The starting design is an 80-residue helical minibinder against a bacterial putative pre-16S rRNA nuclease. Its second helix lies along a target helix and the neighbouring loops, while its first helix touches one of those loops.

Target sequence: MRVLAADIGTVRLGLAVSDPLGLTAQPLPTQPAGSVKQQCRAILGVALGYENGPERGRVSTIVIGHPVKLDGTKSEMTERAEECARVLAEYIRQQFSRAIDILVWDERLTSVAAEQALLGAQVKRRERRERRDQVAAQLILENYLESRRMAAQ

Starting binder: QEEAAEAEAEAFEKLLKKLKEQIDKKAEEVEEAAEKGDKKVEELEQELDQLLFLFGFFLAAFQNFLEFFRRNRRRRRRRQ

Structure prediction before any mutation:
Amino acid sequence: MRVLAADIGTVRLGLAVSDPLGLTAQPLPTQPAGSVKQQCRAILGVALGYENGPERGRVSTIVIGHPVKLDGTKSEMTERAEECARVLAEYIRQQFSRAIDILVWDERLTSVAAEQALLGAQVKRRERRERRDQVAAQLILENYLESRRMAAQ
Amino acid sequence: QEEAAEAEAEAFEKLLKKLKEQIDKKAEEVEEAAEKGDKKVEELEQELDQLLFLFGFFLAAFQNFLEFFRRNRRRRRRRQ
């Protein structure tokens, strides 16, 4: 089953999805962020789209980036991520006949890793900012998948 | 059959592109209405919500379609 990751933003919503075996991550097109509810609706749409397909390709887990400051304190973005998790859980409970795990996931180092990955790809500065949101969601998902692999060993 | 699959892929791409354009336009309309205090903001937000949902839904459907096409291609090669 797939894992879906989201990077909740004020300007753009970053999205990434795994293969059906949960081994690799790929980015999805970013969308305008809007309100927390609007971002949750976008995430719900992706999850239901996969739910309408083969069972092995359905979403089992949704991972929401948790942007805690490096000193561990919360920000407005932290509160938005936590609100998204609550709202999305309610939408899933109403519209799915099965449980989907919804996790918040530490992303304190993903912005640095995203910048380093884009520099390796020789992307222009303006393009780096726009693509950082896509890469950030993918890195959140990769970090989660690696952590899950390590726990299973 | 390959021609039919290519036509279906093009249909998905056209639909997603159209939805993306509608999302971008509707998001601007919501922002403008909110700045003006227009009472239509709630209606515009509901329309944006539906567009965002549909985009995600068909994006996932397109990914499933592409994966099915790649799997069938591998099966044909193994028979040769």

The binder's Leu52, Phe53, Phe57 and Ala60 cover the target helix from Gln38 to Tyr50. Binder Ile23 and Ala27 rest on target Pro32, and binder Asn64 and Glu67 make polar contacts with target Arg2. All structures and binding effects here are computed, not measured. Each design is compared with the parent sequence, the best one up to that point.

## Design 1: Phe57Tyr, Ala61Gln

Binder Phe57 lies against target Leu48, Gly49 and Asn52, with a backbone hydrogen bond to Gly45; binder Ala61 has no steady contact. Under Phe57Tyr and Ala61Gln, predicted affinity goes up, and both are carried forward. Tyr57 keeps the backbone bond and hydrogen-bonds to target Asn52, while Gln61 bonds to the backbone of target Gly49 and Asn52. Adding polar groups while keeping the ring probably suits this exposed helix end, though neither mutation is tested alone.

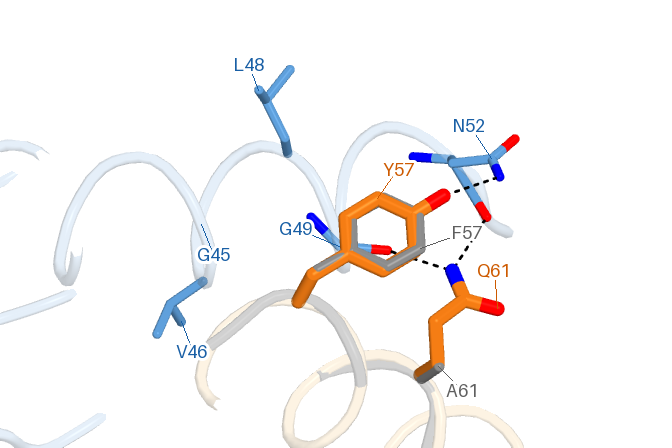
Phe57Tyr and Ala61Gln near target Gly45, Leu48, Gly49 and Asn52, with old side chains gray, new ones orange and target residues blue. Each close-up shows one of several predicted models, with close polar atoms joined by dashes; the text follows the consensus of the predictions, so the two can differ.

## Design 2: Asp49Asn, Arg71Asp

Binder Asp49 hydrogen-bonds to target Gln38, and binder Arg71 sits near the like-charged target Arg56. With Asp49Asn and Arg71Asp in the binder, computed affinity roughly holds, and the parent sequence stays. The binder sits differently, with Asn49 bonding to target Arg2 and Asp71 making no steady contact, so the value of removing the repulsion is unclear.

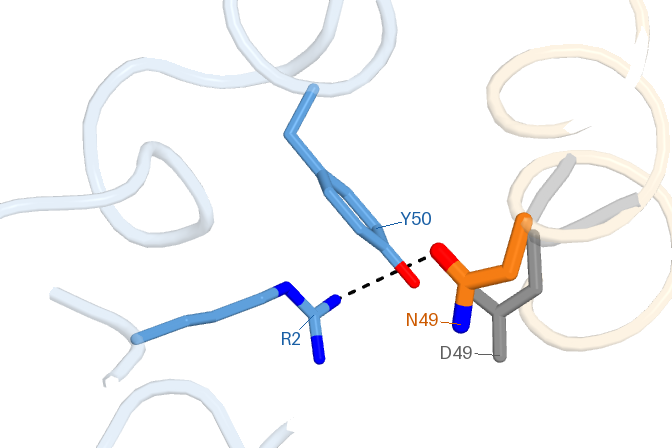
Asp49Asn near target Arg2 and Tyr50, with the old binder laid onto the new pose.

## Design 3: Leu52Val, Ala60Tyr, Gln63Tyr

Binder Leu52 touches target Gln31 and Ala42; Ala60 fits against target Val46, Gly49 and Tyr50; and Gln63 hydrogen-bonds to target Gln26 and Tyr50. These mutations, placed in the parent sequence, shift predicted binding very unfavorably. No reliable complex emerges. A tyrosine may not fit the alanine's close-packed site, but the other mutations could contribute.

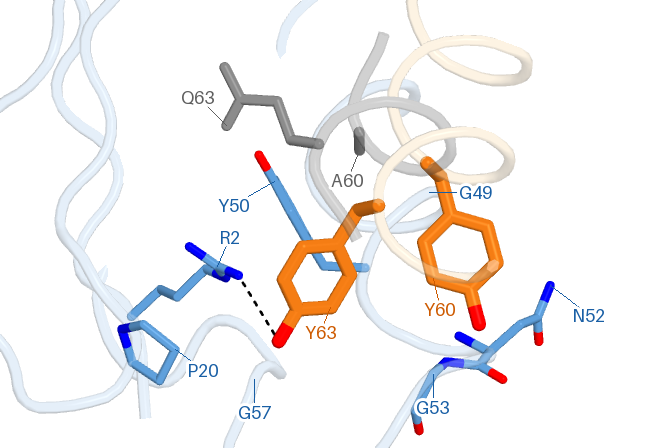
Ala60Tyr and Gln63Tyr near target Arg2, Pro20, Gly49 and Tyr50.

## Design 4: Ile23Val, Asn64Tyr, Arg71Lys

Binder Ile23 touches target Pro32, Asn64 bonds to target Arg2 and leans on Tyr50, and binder Arg71 is near target Arg56. Where these mutations are made, modelled affinity slips. Val23 and Lys71 keep the same neighbours, while Tyr64 trades the Arg2 bond for packing and backbone hydrogen bonds around target Tyr50, Pro54 and Gly57. The added contacts do not explain the decline.

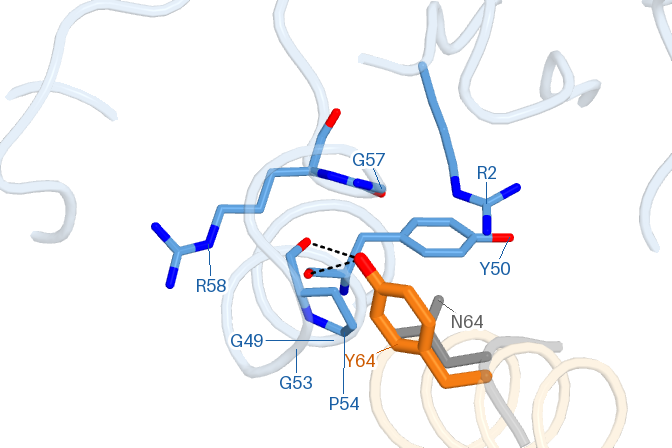
Asn64Tyr among target Arg2, Tyr50, Pro54 and Gly57.

## Design 5: Tyr57His, Leu59Phe

Binder Tyr57 hydrogen-bonds to target Asn52, and Leu59 rests on target Leu28 and Pro29. The Tyr57His, Leu59Phe variant is predicted to bind less strongly. Phe59 keeps the leucine's partners. His57 bonds to the backbone of target Gly49 but loses Asn52, and binder Gln61 loses its bonds too, so a disrupted polar network is a plausible cause.

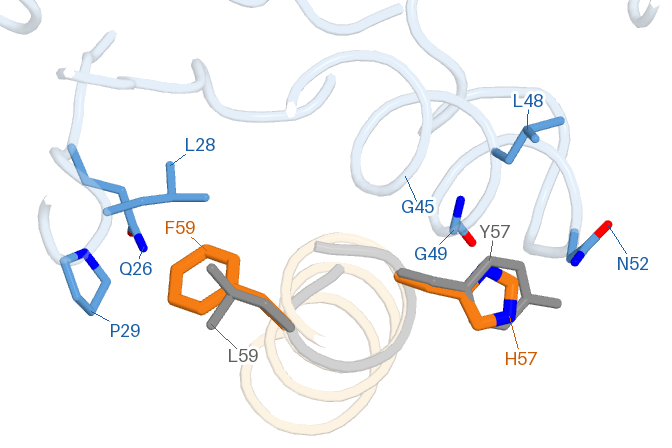
Tyr57His and Leu59Phe with target Leu28, Pro29, Gly49 and Asn52.

## Design 6: Ile23Val, Phe53Leu

Binder Ile23 meets target Pro32, and Phe53 spans target Arg41, Leu44, Gly45 and Leu48. One would expect the Ile23Val, Phe53Leu variant to bind more tightly than the parent sequence, and both mutations are kept. Val23 still touches target Pro32, while Leu53 rests on target Arg41 and Leu44. No contact is gained; leucine may simply settle against the helix more easily than a rigid ring.

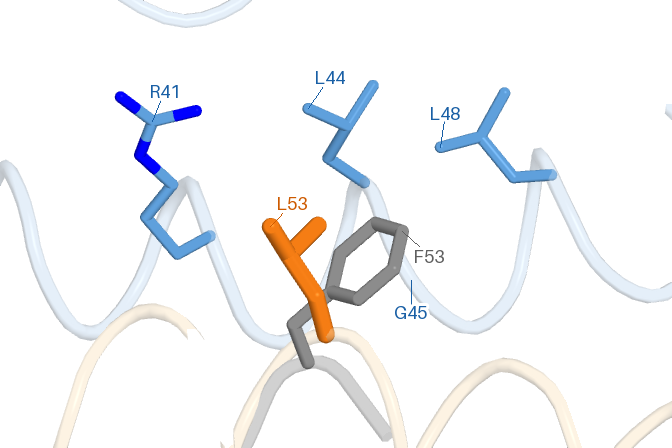
Phe53Leu against target Arg41, Leu44, Gly45 and Leu48.

## Design 7: Leu52Tyr, Leu53Ile, Glu67Ile

Binder Leu52 touches target Gln38 and Ala42, Leu53 touches target Arg41 and Leu44, and Glu67 forms a salt bridge with target Arg2. Under these mutations, predicted affinity goes down sharply. The binder cannot be placed with confidence. Crowding at position 52, branching near the backbone at 53 and the missing charge at 67 are all possible causes.

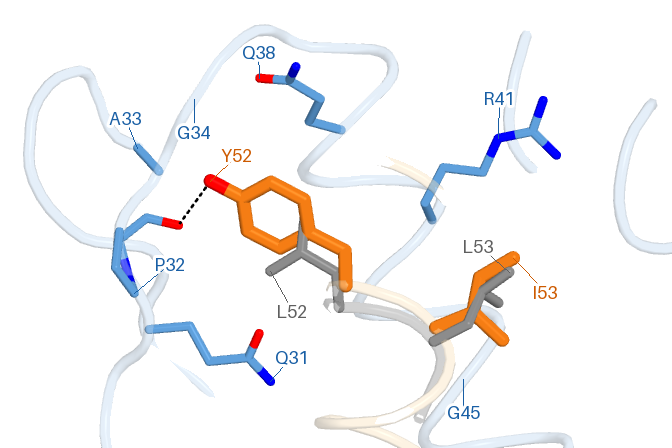
Leu52Tyr and Leu53Ile near target Gln31, Gln38 and Arg41.

## Design 8: Leu59Ala, Asn64Gln

Binder Leu59 covers target Leu28 and Pro29, and Asn64 contacts target Arg2 and Tyr50. When you put Leu59Ala and Asn64Gln into the binder, computed affinity is about level, and neither is kept. Ala59 only grazes target Pro29. Gln64 swaps target Arg2 for the Gly49 backbone, and binder Gln63 gains contacts with target Gln26 and Tyr50, so gains may offset losses.

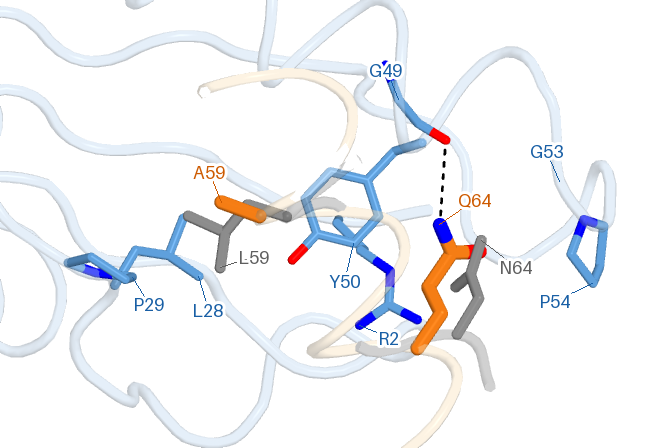
Asn64Gln and Leu59Ala with target Arg2, Pro29, Gly49 and Tyr50.

## Design 9: Val23Phe, Leu59Met

Binder Val23 sits on target Pro32, and Leu59 on target Leu28 and Pro29. Val23Phe and Leu59Met, placed in the parent sequence, shift modelled binding unfavorably. Both keep their partners, but binder Ala27 leaves target Pro32 and binder Lys20 loses a hydrogen bond to the target's Thr30 backbone. The larger ring may push the first helix away.

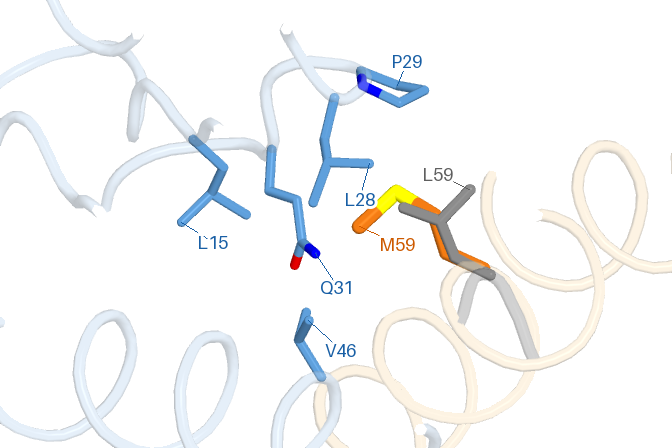
Leu59Met beside target Leu28 and Pro29.

## Design 10: Leu48Lys, Glu67Ala

Binder Leu48 brushes target Gln38, and Glu67 pairs with target Arg2. Where Leu48Lys and Glu67Ala are made, predicted affinity drops steeply. No dependable bound arrangement appears. As in design 7, the salt-bridging acid is gone, which suggests it matters, although a lysine near the target's Lys37 and Arg41 could also hurt.

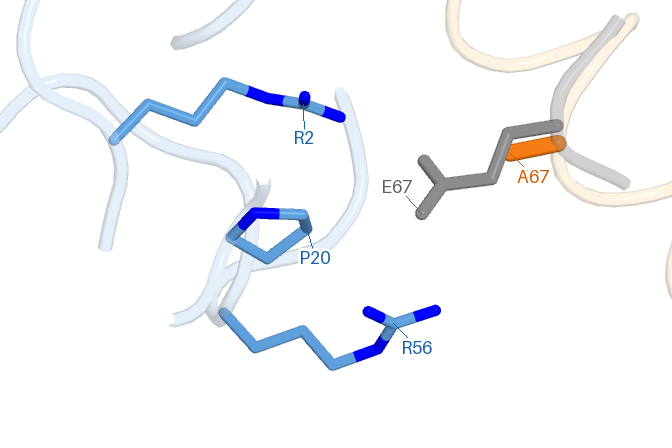
Glu67Ala near target Arg2, Pro20 and Arg56, laid onto the earlier pose.

## Design 11: Asp49Glu, Leu52Ala, Phe55Tyr

Binder Asp49 now forms a salt bridge with target Lys37, Leu52 touches target Gln38 and Ala42, and Phe55 lies on target Gln31. The variant is predicted to bind more strongly and becomes the parent sequence. Glu49 lies along target Lys37, Gln38 and Arg41, with its salt bridge on Arg41. Ala52 keeps target Ala42 and Tyr55 keeps target Gln31, while binder Leu59 leaves target Leu28. The longer acid and smaller neighbour may together fit this helix better.

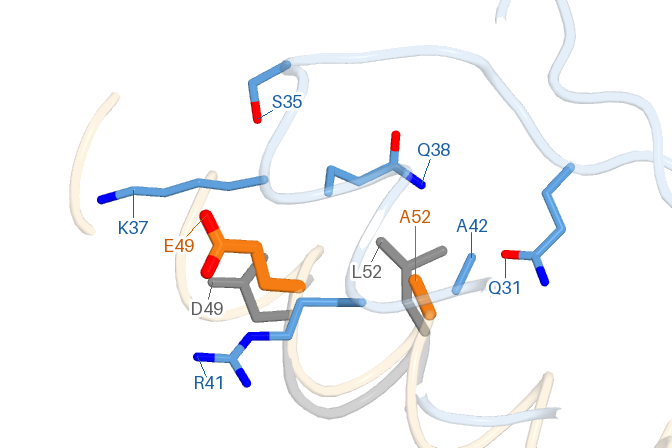
Asp49Glu and Leu52Ala against target Lys37, Gln38, Arg41 and Ala42.

## Design 12: Ala52Leu, Gly56Asn, Arg78Ala

Binder Ala52 touches target Ala42; Gly56 skims target Gln31, Ala42, Gly45 and Val46; and binder Arg78 has no steady contact. One would expect this variant to bind far more weakly than the parent sequence. It yields no convincing complex, perhaps because the helices pass too closely for larger side chains.

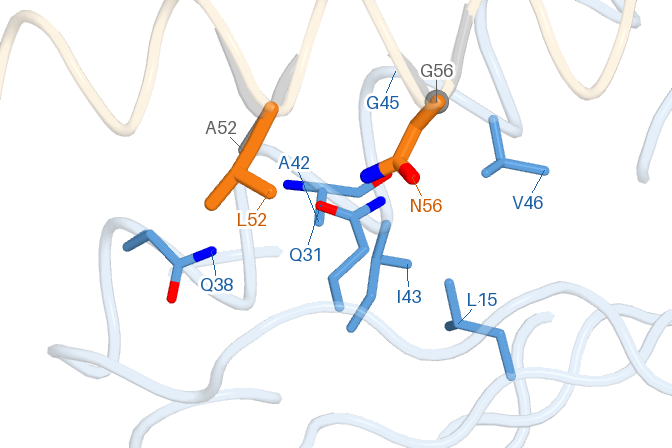
Gly56Asn and Ala52Leu near target Gln38, Ala42 and Val46, laid onto the earlier pose.

## Design 13: Ala52Leu, Gly56Asn

Binder Ala52 and Gly56, both facing target Ala42, change again while Arg78 stays. Under Ala52Leu and Gly56Asn, computed affinity goes far down. The placement is again uncertain, so the previous loss does not require Arg78Ala.

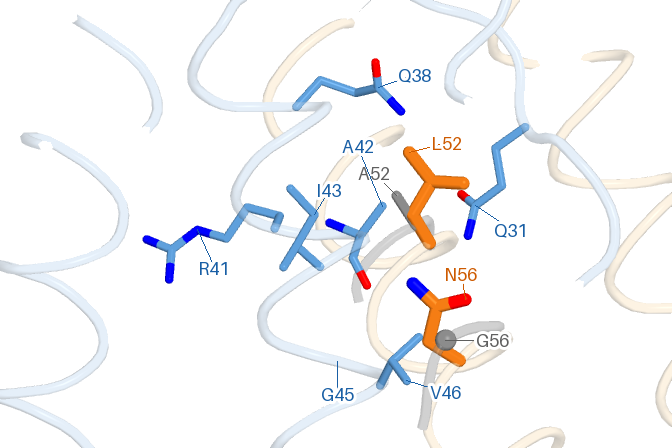
Gly56Asn and Ala52Leu near target Gln31, Ala42 and Gly45, laid onto the earlier pose.

## Design 14: Glu8Gln, Ala52Leu, Asn64Ile

Binder Glu8 has no steady contact, Ala52 meets target Ala42, and Asn64 bonds to target Arg2. With these mutations in the binder, predicted affinity falls. Gln8 stays free, and Ile64 touches target Tyr50 and Pro54 without the Arg2 bond. Leu52 regains target Gln38, but binder Glu49 loses it and Leu53 loses target Arg41, suggesting crowding. A complex still forms with Leu52, which points to Gly56Asn as the main problem in design 13.

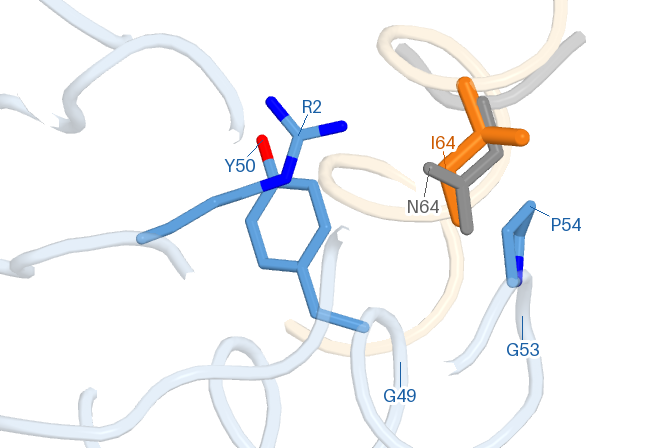
Asn64Ile beside target Arg2, Tyr50 and Pro54.

## Design 15: Gly56Asn, Arg79Asn

Binder Gly56 lies over target Gly45 and Val46, while binder Arg79 has no lasting contact. Gly56Asn and Arg79Asn, placed in the parent sequence, shift predicted binding very unfavorably. No trustworthy complex results. Since position 79 is off the interface, a clash from Asn56 is the likelier cause.

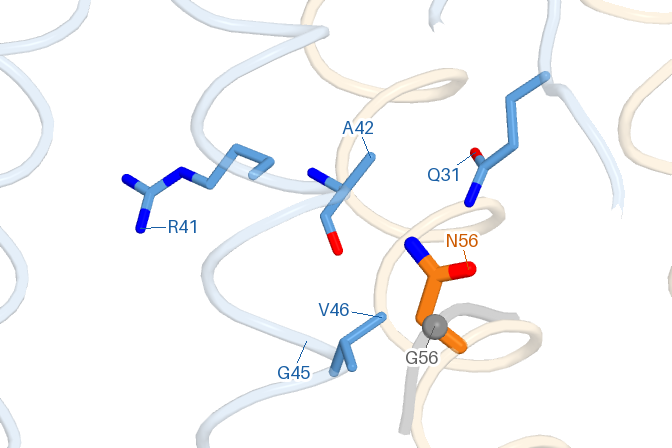
Gly56Asn near target Ala42, Gly45 and Val46, laid onto the earlier pose.

## Design 16: Gly56Asn, Asn72Glu

Binder Gly56 lightly contacts the target helix, and Asn72 has no steady partner. Where Gly56Asn and Asn72Glu are made, modelled affinity plunges. The binder finds no clear position, and the added acid apparently cannot compensate for Asn56.

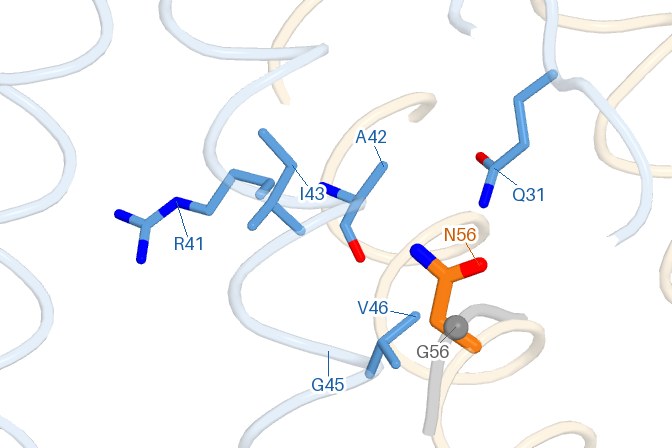
Gly56Asn near target Arg41, Ala42 and Ile43, laid onto the earlier pose.

## Design 17: Glu42Pro, Gly56Asn, Phe68Tyr

Of binder Glu42, Gly56 and Phe68, only the glycine stays in light contact with the target. This variant is predicted to bind much less strongly. Its bound position is unresolved. Proline may distort the binder's helix, but Asn56 probably suffices to explain the loss.

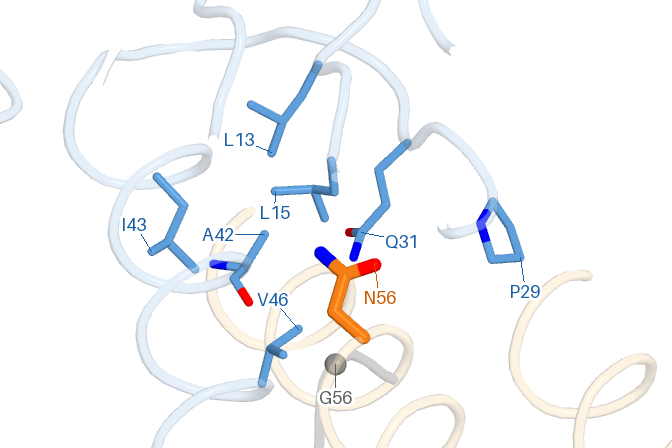
Gly56Asn near target Gln31, Ala42 and Val46, laid onto the earlier pose.

## Design 18: Gly56Asn, Asn64Ile

Binder Gly56 faces the target helix, and Asn64 contacts target Arg2 and Tyr50. One would expect the Gly56Asn, Asn64Ile variant to bind far more weakly than the parent sequence. No reliable complex forms, whereas Ile64 allows one in design 14, again implicating Asn56.

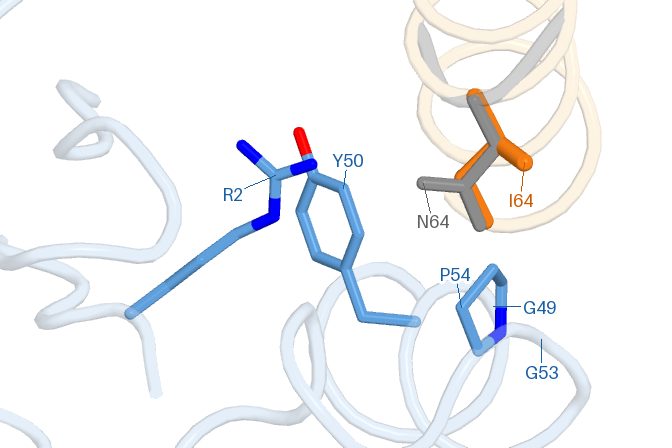
Asn64Ile near target Arg2, Tyr50 and Pro54, laid onto the earlier pose.

## Design 19: Glu49Arg, Leu53Val, Ala60Leu

Binder Glu49 pairs with target Arg41; Leu53 now covers target Arg41, Leu44, Gly45 and Leu48; and Ala60 nestles against target Val46, Gly49 and Tyr50. Under these mutations, predicted affinity goes down heavily. The new contacts cannot be assigned with confidence. Charge repulsion at 49, lost reach at 53 and excess bulk at 60 could each contribute.

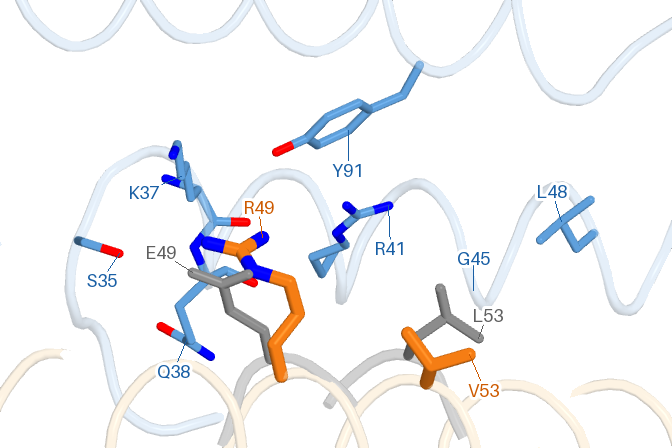
Leu53Val and Glu49Arg near target Lys37, Arg41 and Leu48, laid onto the earlier pose.

## What the target wants

The best sequence overall is design 11, predicted to bind far better than the start. It carries Ile23Val, Asp49Glu, Leu52Ala, Phe53Leu, Phe55Tyr, Phe57Tyr and Ala61Gln, and its interface is modelled with confidence.

Final binder: QEEAAEAEAEAFEKLLKKLKEQVDKKAEEVEEAAEKGDKKVEELEQELEQLALLYGYFLAQFQNFLEFFRRNRRRRRRRQ

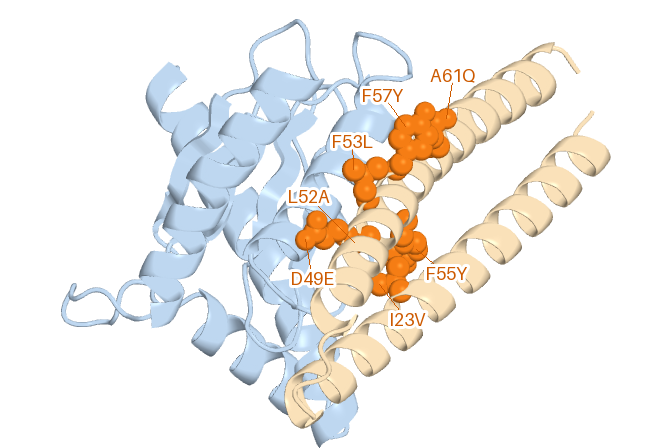
The final complex, with the target pale blue, the binder pale orange and side chains that differ from the start as orange spheres.

The predictions favor small binder residues where the helices meet: Ala52, Gly56 and Ala60 facing the target from Ala42 to Tyr50. Around them they favor moderate hydrophobic side chains, with binder Leu53 on the target helix and Val23 and Leu59 on target Pro32 and Pro29, plus an aromatic at 55 on target Gln31. Binder Tyr57 and Gln61 supply hydrogen bonds around target Gly49 and Asn52, and an amide suits position 64. Acids flank the interface, binder Glu49 pairing with target Arg41 and Glu67 with target Arg2.

The mutation most consistently disfavored is Gly56Asn. The predictions also argue against bulk at binder position 60, a ring at 23, tyrosine or isoleucine at 64, arginine at 49 and removing the acid at 67, though each of these is seen only alongside other mutations.